Designing an antibody Fv against a Nudix hydrolase domain-containing protein

Our target is a Nudix hydrolase domain-containing protein from an Opitutae bacterium: MDKPRKRVVSTLLHNEDRFLILERSSLVGSFQGYWSCISGYVEEGEDPLKTALREVTEETRIEAVSLALRSQYGPNFSETEDLVFESYWFLFDSAQSKVEIDWEHNQFAWVKPEEIPKYKMVPWFDELLGRLTRP

We start from this antibody Fv: VH: EVKLHQSGAELVNPGASVKISCKAPGYSVIIKKAEWVKQRPGHGLEWIGEIILAIGKTNYNEKFKDKATFTADTSSNTAYMQLSSLTSDDSAVYYCAKRSWVYWGQGTTVTVSS VL: DIELTQSPSSMYASLGERVTITCKASQDVRGLLNWFQQKPGKSPKTLIYHAIILADGVPSRFSGSGSGQDYSLIISSLEFEDMGIYYCLQSYSFPYTFGGGTKLELK

A model of the two together, with the target as the first chain:
């Protein structure tokens, strides 16, 4: 029997040489207390780019009209014992920096790349950042 | 096009309660947060509230706080809304929708007999 | 509560005509403004979410625009199947609220 497949997006926002990172709350299913960018599942029949925009506006209240796609990477496949993840990564330039978070996150920060090591980041973040910011 | 499936129409007596269910057909659509909406002829659409299925957290429109009670069963990916102390004003079509309002249920007609 | 004022409340239009429906919010809703179409006896169908994002399966003749308090739904070339009632919804601040609707009928 083939493992179930889940399509996921991860979305990094850039404003004025800074990236948005958010601390995952104790109420989310995994990596509680870790810092990451915005992520979510792709709904059946939904385009991953539209998913990324939807998740950004839902989780940060940054308006979709203020976002411009800079780069993307994927699909990337990774496999756990139980699941196959099909991941899509997006980098947007954001004209807005005002963030309003919900229950999924405890706090947020706009950080320069050299500040990132100060945070307990999810394991895939360094690869995500490298792939999305490569010339 | 994937839609949410709601339980069937209800004909009930005044003062009774009804419980409406909402789930995705199959397992490909995850209901992370369910929104509930009331529609009466000539009255437009009214947001009743929402439930975050994974944690059971609810947000009610104050207008409906004493009328509606939300619950969820995460193992079956199903949201529920119970309407209590029914009156003729509660006769309406009730919809569920996912957060971001991308998918809607087919609606459940509740008719409170006079 | 955030009030949404739709204009017009009803209109007649010809096939192929460009149609614009507006929704004005009583305060800034930060682009969390959604558009639905409802046909008689049917559930609402999402057209546009978050002001500008076209829902999957919705024809490209539909588009959304606006920010802050002022939003528009545009049908670039009206088709017969576009008849129905159009609603906006703000999903920014509780309680979420709907506009009063715009009934679109064929001339």
């Amino acid at each position: 029997m083939d493992k179930p497949r889940k399509r996921v997006v991860s979305t990094l926002l850039h404003n004025e040489d800074r990236f948005l990172i958010l601390e995952r709350s104790s109420l989310v299913g995994s990596f509680q207390g870790y810092w990451s960018c915005i992520s979510g599942y792709v709904e059946e029949g939904e385009d991953p780019l539209k998913t990324a925009l939807r998740e950004v506006t839902e989780e940060t209240r940054i308006e979709a009209v203020s976002l411009a796609l800079r780069s993307q990477y994927g699909p990337n496949f990774s496999e756990t014992e139980d699941l196959v993840f099909e991941s899509y990564w997006f980098l947007f330039d954001s004209a807005q920096s005002k963030v309003e978070i919900d229950w999924e996150h405890n706090q947020f920060a706009w950080v320069k790349p050299e500040e990132i090591p100060k945070y307990k980041m999810v394991p895939w973040f360094d690869e995500l950042l490298g792939r999305l910011t490569r010339p | 096009e994937v839609k949410l499936h709601q339980s069937g129409a209800e004909l009930v007596n005044p003062g009774a309660s009804v419980k409406i269910s909402c789930k995705a057909p199959g397992y490909s659509v995850i209901i992370k947060k369910a929104e509930w909406v009331k529609q009466r002829p000539g009255h437009g659409l009214e947001w009743i509230g929402e439930i975050i299925l994974a944690i059971g957290k609810t947000n009610y429109n104050e207008k409906f706080k004493d009328k509606a009670t939300f619950t969820a069963d995460t193992s079956s990916n199903t949201a529920y809304m119970q309407l209590s102390s029914l009156t003729s004003d509660d006769s309406a079509v009730y919809y569920c929708a996912k957060r971001s309002w991308v998918y809607w249920g087919q609606g459940t007609t509740v008719t409170v007999s006079s | 509560d955030i009030e949404l004022t739709q204009s017009p409340s009803s209109m007649y239009a010809s096939l192929g005509e460009r149609v614009t429906i507006t929704c004005k919010a009583s305060q800034d809703v930060r682009g969390l403004l959604n558009w639905f179409q409802q046909k008689p006896g049917k559930s609402p169908k999402t057209l546009i979410y978050h002001a500008i994002i076209l829902a999957d399966g919705v024809p490209s003749r539909f588009s959304g625009s606006g920010s802050g308090q002022d939003y528009s739904l545009i049908i670039s070339s009206l088709e017969f199947e576009d008849m129905g009632i159009y609603y906006c919804l703000q999903s920014y601040s509780f309680p979420y609220t709907f506009g009063g609707g715009t009934k679109l009928e064929l001339k």

The site is largely acidic. At its center is a target helix carrying R54, E55, T57, E58 and E59, which faces heavy R99 and S100 and light Y49 and H50. To one side, the heavy chain reaches target Y41 and W103. To the other, the light chain covers target R61 and A64.

Numbering runs sequentially along each chain, without an antibody scheme, and binder residues are marked heavy or light. Every structure and outcome here comes from a computer model's assessment of the interface, and none is measured. At each step we compare one substitution with the working design, our best sequence so far.

1. With heavy S100Y, predicted affinity stays about the same, so we keep serine. This CDR-H3 residue rests against target R54 and hydrogen-bonds to E58. Tyrosine packs against both and bonds to target E55 instead, while two salt bridges appear elsewhere. A busier interface does not necessarily fare better.

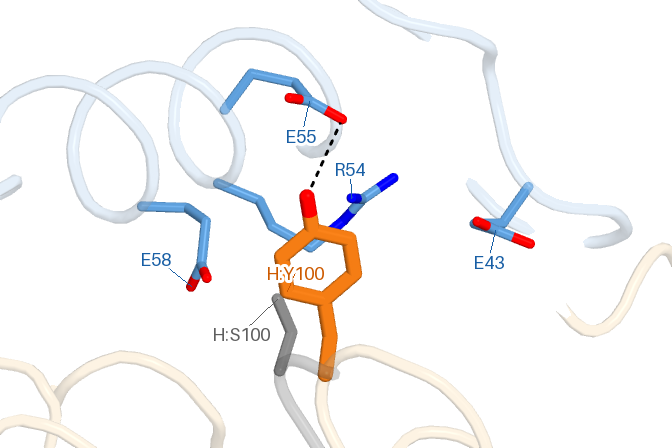
Heavy S100Y, with the old side chain in gray, the new one in orange, and target E43, R54, E55 and E58 in blue. The close-ups each come from a single predicted structure, whose polar contacts are dashed; only those that persist from model to model count as bonds in the text.

2. Heavy I30T leaves predicted affinity essentially unchanged. In CDR-H1, isoleucine lies against the ring of target Y41, whereas the smaller, more polar threonine only grazes target E43. That packing seems dispensable in this setting, but with nothing gained, isoleucine stays.

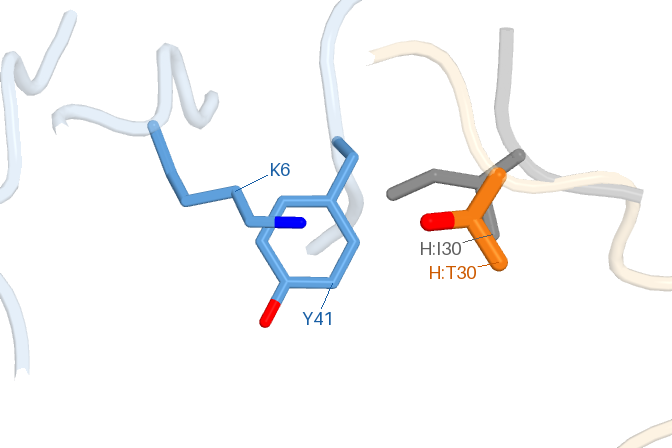
Heavy I30T beside target K6 and Y41.

3. For light L54Q, predicted affinity holds level. This CDR-L2 position hydrogen-bonds to target K50 through its backbone, which glutamine does just as leucine does. That probably explains why the swap matters so little. We retain leucine.

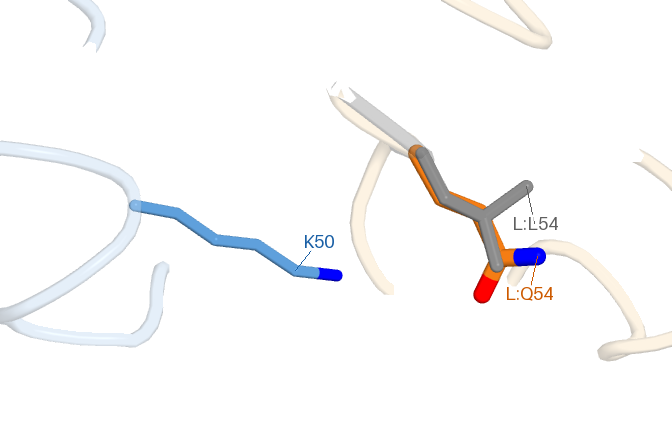
Light L54Q with target K50.

4. Next is light Y92W, and predicted affinity increases. In CDR-L3, tryptophan preserves tyrosine's packing and backbone hydrogen bond with target R61, but gives up its contacts with target E100. Light R30 also loses its bonds in that area, while heavy K33 and R99 gain salt bridges to target E58 and E55, respectively. The broader ring may suit the flat end of the target's arginine, though the distant changes could contribute too. Tryptophan joins the working design.

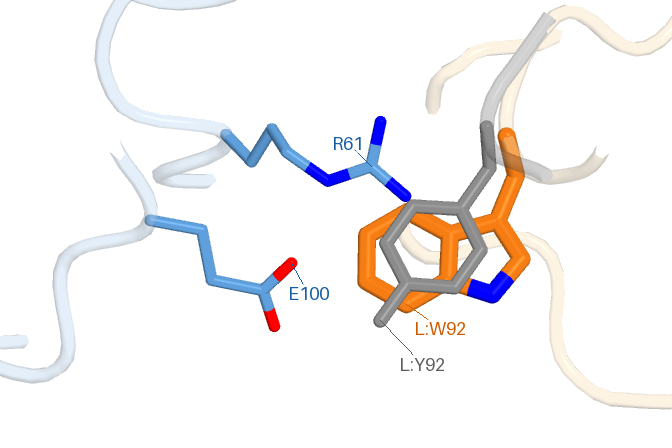
Light Y92W near target R61 and E100.

5. Light I53S makes no clear difference to predicted affinity. Isoleucine in CDR-L2 meets a hydrophobic patch, target L53 and A64, and serine scarcely reaches the alanine. Meanwhile, heavy R99 changes some of its partners. Either the patch contributes little here or the rearrangement compensates. We continue with isoleucine.

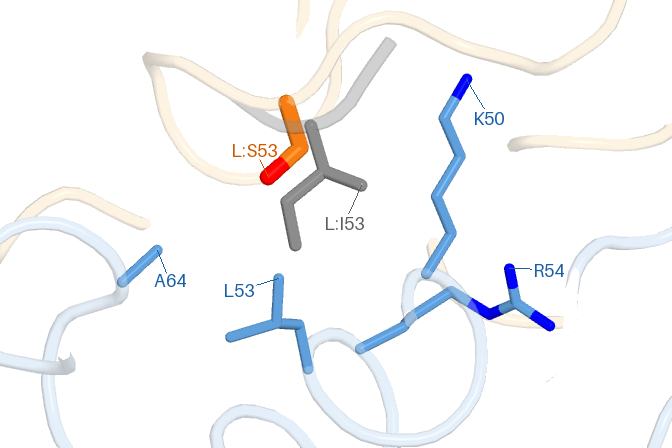
Light I53S with target K50, L53, R54 and A64.

6. With heavy R99G, predicted affinity decreases. In the working design, this CDR-H3 arginine forms salt bridges with target E55 and E59 and lies along E58 and E59. Glycine makes no lasting contact, and hydrogen bonds from heavy S100 and light H50 to the helix disappear as well. Removing a positive charge from this acidic surface is a likely cause, and glycine may also loosen the loop. Arginine stays.

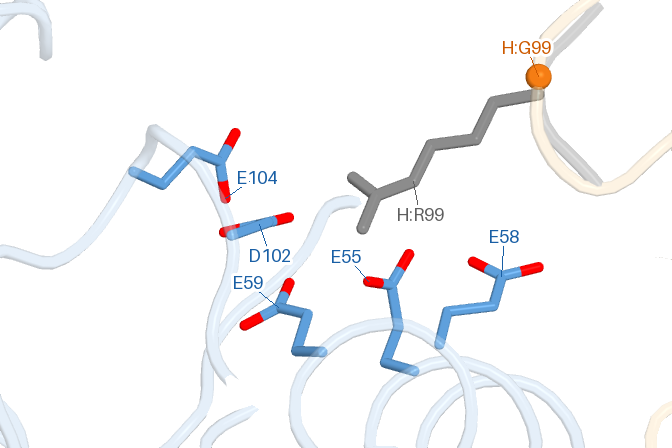
Heavy R99G among target E55, E58, E59, D102 and E104.

7. Heavy R99N also gives lower predicted affinity. Asparagine is polar, but short and neutral, and it merely brushes target E58, replacing neither salt bridge. Glycine's flexibility therefore cannot account for both results. Reach and positive charge are the more plausible common thread, and we keep arginine.

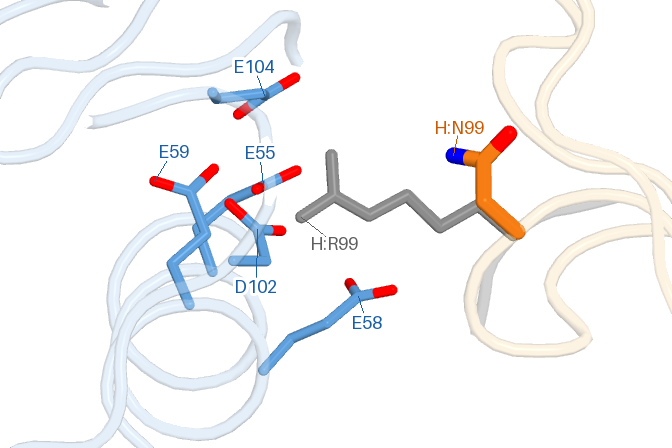
Heavy R99N among target E55, E58, E59, D102 and E104.

8. When we make light G31S, predicted affinity decreases. Glycine in CDR-L1 hardly meets target E63, whereas serine packs against it and adds a hydrogen bond. Farther away, light D56 loses its packing on target D47. These contacts do not readily explain the outcome. Perhaps the loop prefers a backbone shape that comes easily to glycine, which we retain.

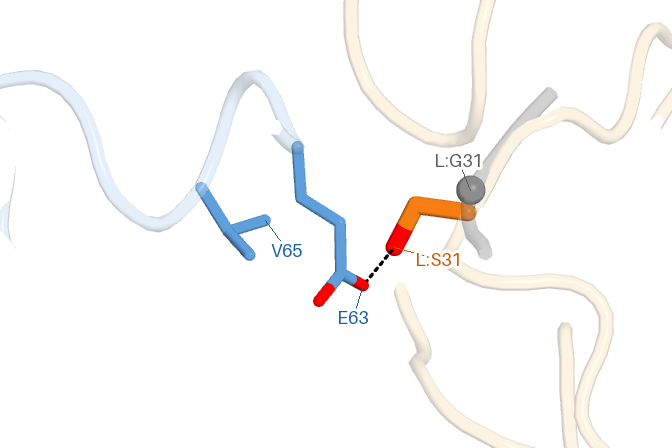
Light G31S beside target E63 and V65.

9. We return to heavy I30T, now with light W92 present, and this time predicted affinity is lower. Isoleucine here rests on target K6 as well as Y41, and threonine again only skims target E43. Several other contacts shift, including a lost salt bridge between heavy K33 and target E58. Isoleucine may simply have more to lose than in step 2, so we keep it. The same substitution can fare differently as its surroundings change.

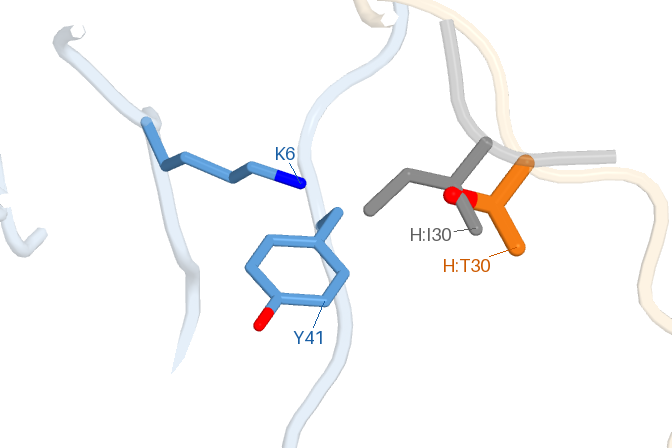
Heavy I30T with target K6 and Y41.

10. With light L32F, predicted affinity is higher. Leucine in CDR-L1 contacts target R61, while phenylalanine spans both R61 and T57. The larger, flat side chain plausibly fills this space more fully, and it places a second aromatic ring on the arginine that light W92 already touches. We carry phenylalanine forward.

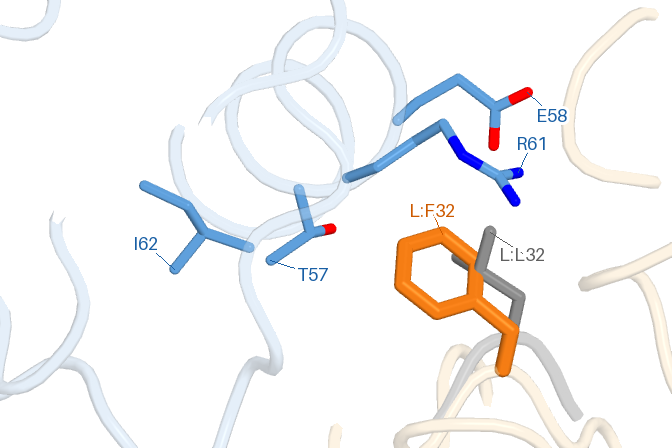
Light L32F near target T57, E58, R61 and I62.

11. After light D56E, predicted affinity is much as before. Both acids in CDR-L2 form a salt bridge with target K50, pack against target E46 and D47, and hydrogen-bond to the latter's backbone. The extra length just trades one nearby negative charge, target E46, for another, D47. Aspartate remains.

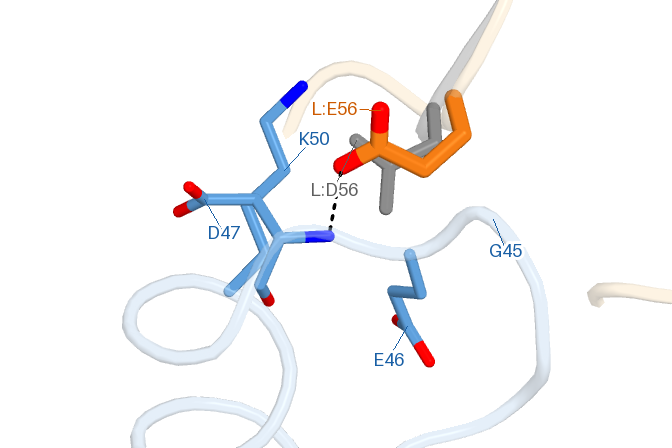
Light D56E with target G45, E46, D47 and K50.

12. Light R30K has no appreciable effect on predicted affinity. This CDR-L1 arginine lost its original bonds in step 4 and now only grazes target E63 and Q96. Lysine keeps the charge and a glancing contact with target E63, so little seems to be at stake. The working design stands.

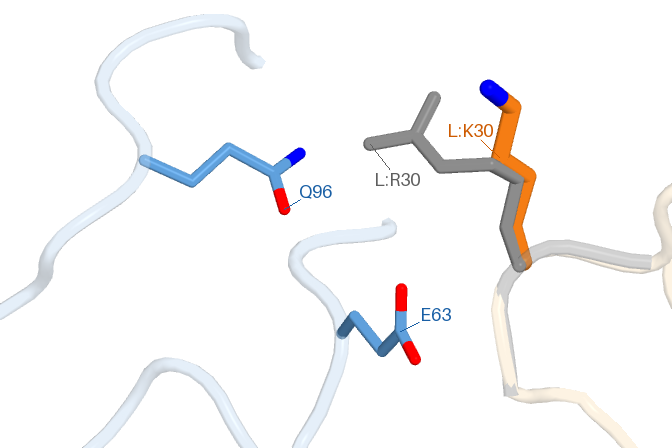
Light R30K beside target E63 and Q96.

13. For heavy V102L, predicted affinity increases. The local contacts do not tell us why: valine in CDR-H3 packs against target R54, while leucine is only in faint contact with target E46 and R54. Elsewhere, heavy S28 gains a hydrogen bond to target E43, heavy V29 settles on target Y41, and heavy K32 pairs with target E55. Heavy K98 and R99 each lose a salt bridge. Leucine may act indirectly, by reseating the heavy loops, and it enters the working design.

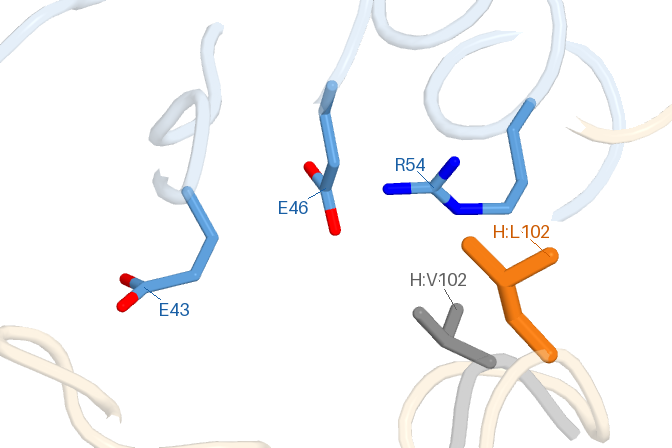
Heavy V102L near target E43, E46 and R54.

14. Heavy I55W gives lower predicted affinity. Both side chains in CDR-H2 lie against target L27 and W103, so the added bulk finds no new partner. The recent contacts of heavy S28 and V29 vanish, along with a hydrogen bond from light H50 to target E58. The large ring may nudge the other loops out of position. We keep isoleucine.

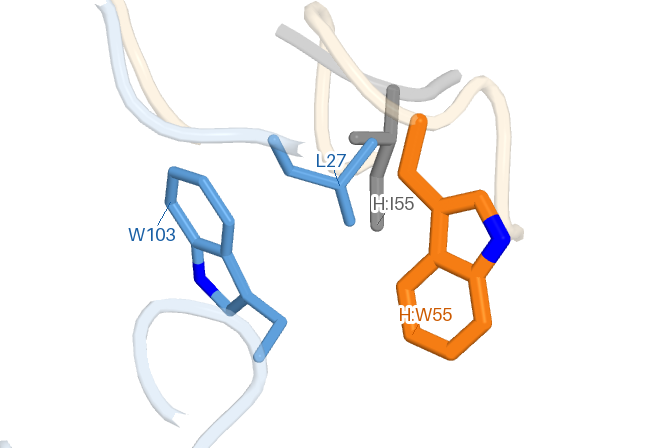
Heavy I55W with target L27 and W103.

The best design combines light L32F/Y92W with heavy V102L, and its predicted affinity is far higher than the starting design's, with a confidently modelled interface. Here is its sequence: VH: EVKLHQSGAELVNPGASVKISCKAPGYSVIIKKAEWVKQRPGHGLEWIGEIILAIGKTNYNEKFKDKATFTADTSSNTAYMQLSSLTSDDSAVYYCAKRSWLYWGQGTTVTVSS VL: DIELTQSPSSMYASLGERVTITCKASQDVRGFLNWFQQKPGKSPKTLIYHAIILADGVPSRFSGSGSGQDYSLIISSLEFEDMGIYYCLQSWSFPYTFGGGTKLELK

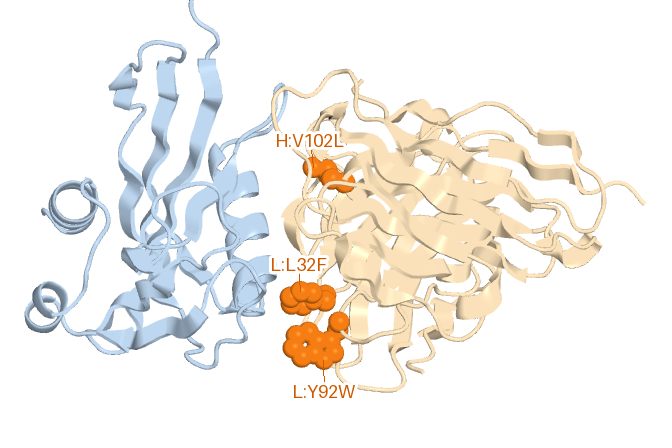
The whole final complex, with the target in pale blue, the binder in pale orange, and light L32F/Y92W and heavy V102L as orange spheres.

So what does this target want from a binder? The predictions favor aromatic side chains around target R61, with phenylalanine at light 32 and tryptophan at light 92. They also favor a long, positive side chain at heavy 99, although its partners vary: in the final model, the arginine pairs with target E46 and bonds to the backbone of target Y41. Leucine is preferred to valine at heavy 102, apparently for its effect on other contacts.

Around these positions, heavy K32 bridges to three target glutamates, heavy S100 and light H50 hydrogen-bond to the central helix, and heavy I52, A54 and I55 cover target W103. Of these, only heavy 100 and 55 are tested here. Either acid serves at light 56, opposite target K50, and light 30, 53 and 54 tolerate the substitutions we have seen.

The predictions argue against short, neutral residues at heavy 99, serine in place of light G31, tryptophan at heavy 55 and, in at least one setting, threonine at heavy 30. Neither extra bulk nor a new hydrogen bond reliably raises predicted affinity, so judge each side chain by what happens across the whole interface.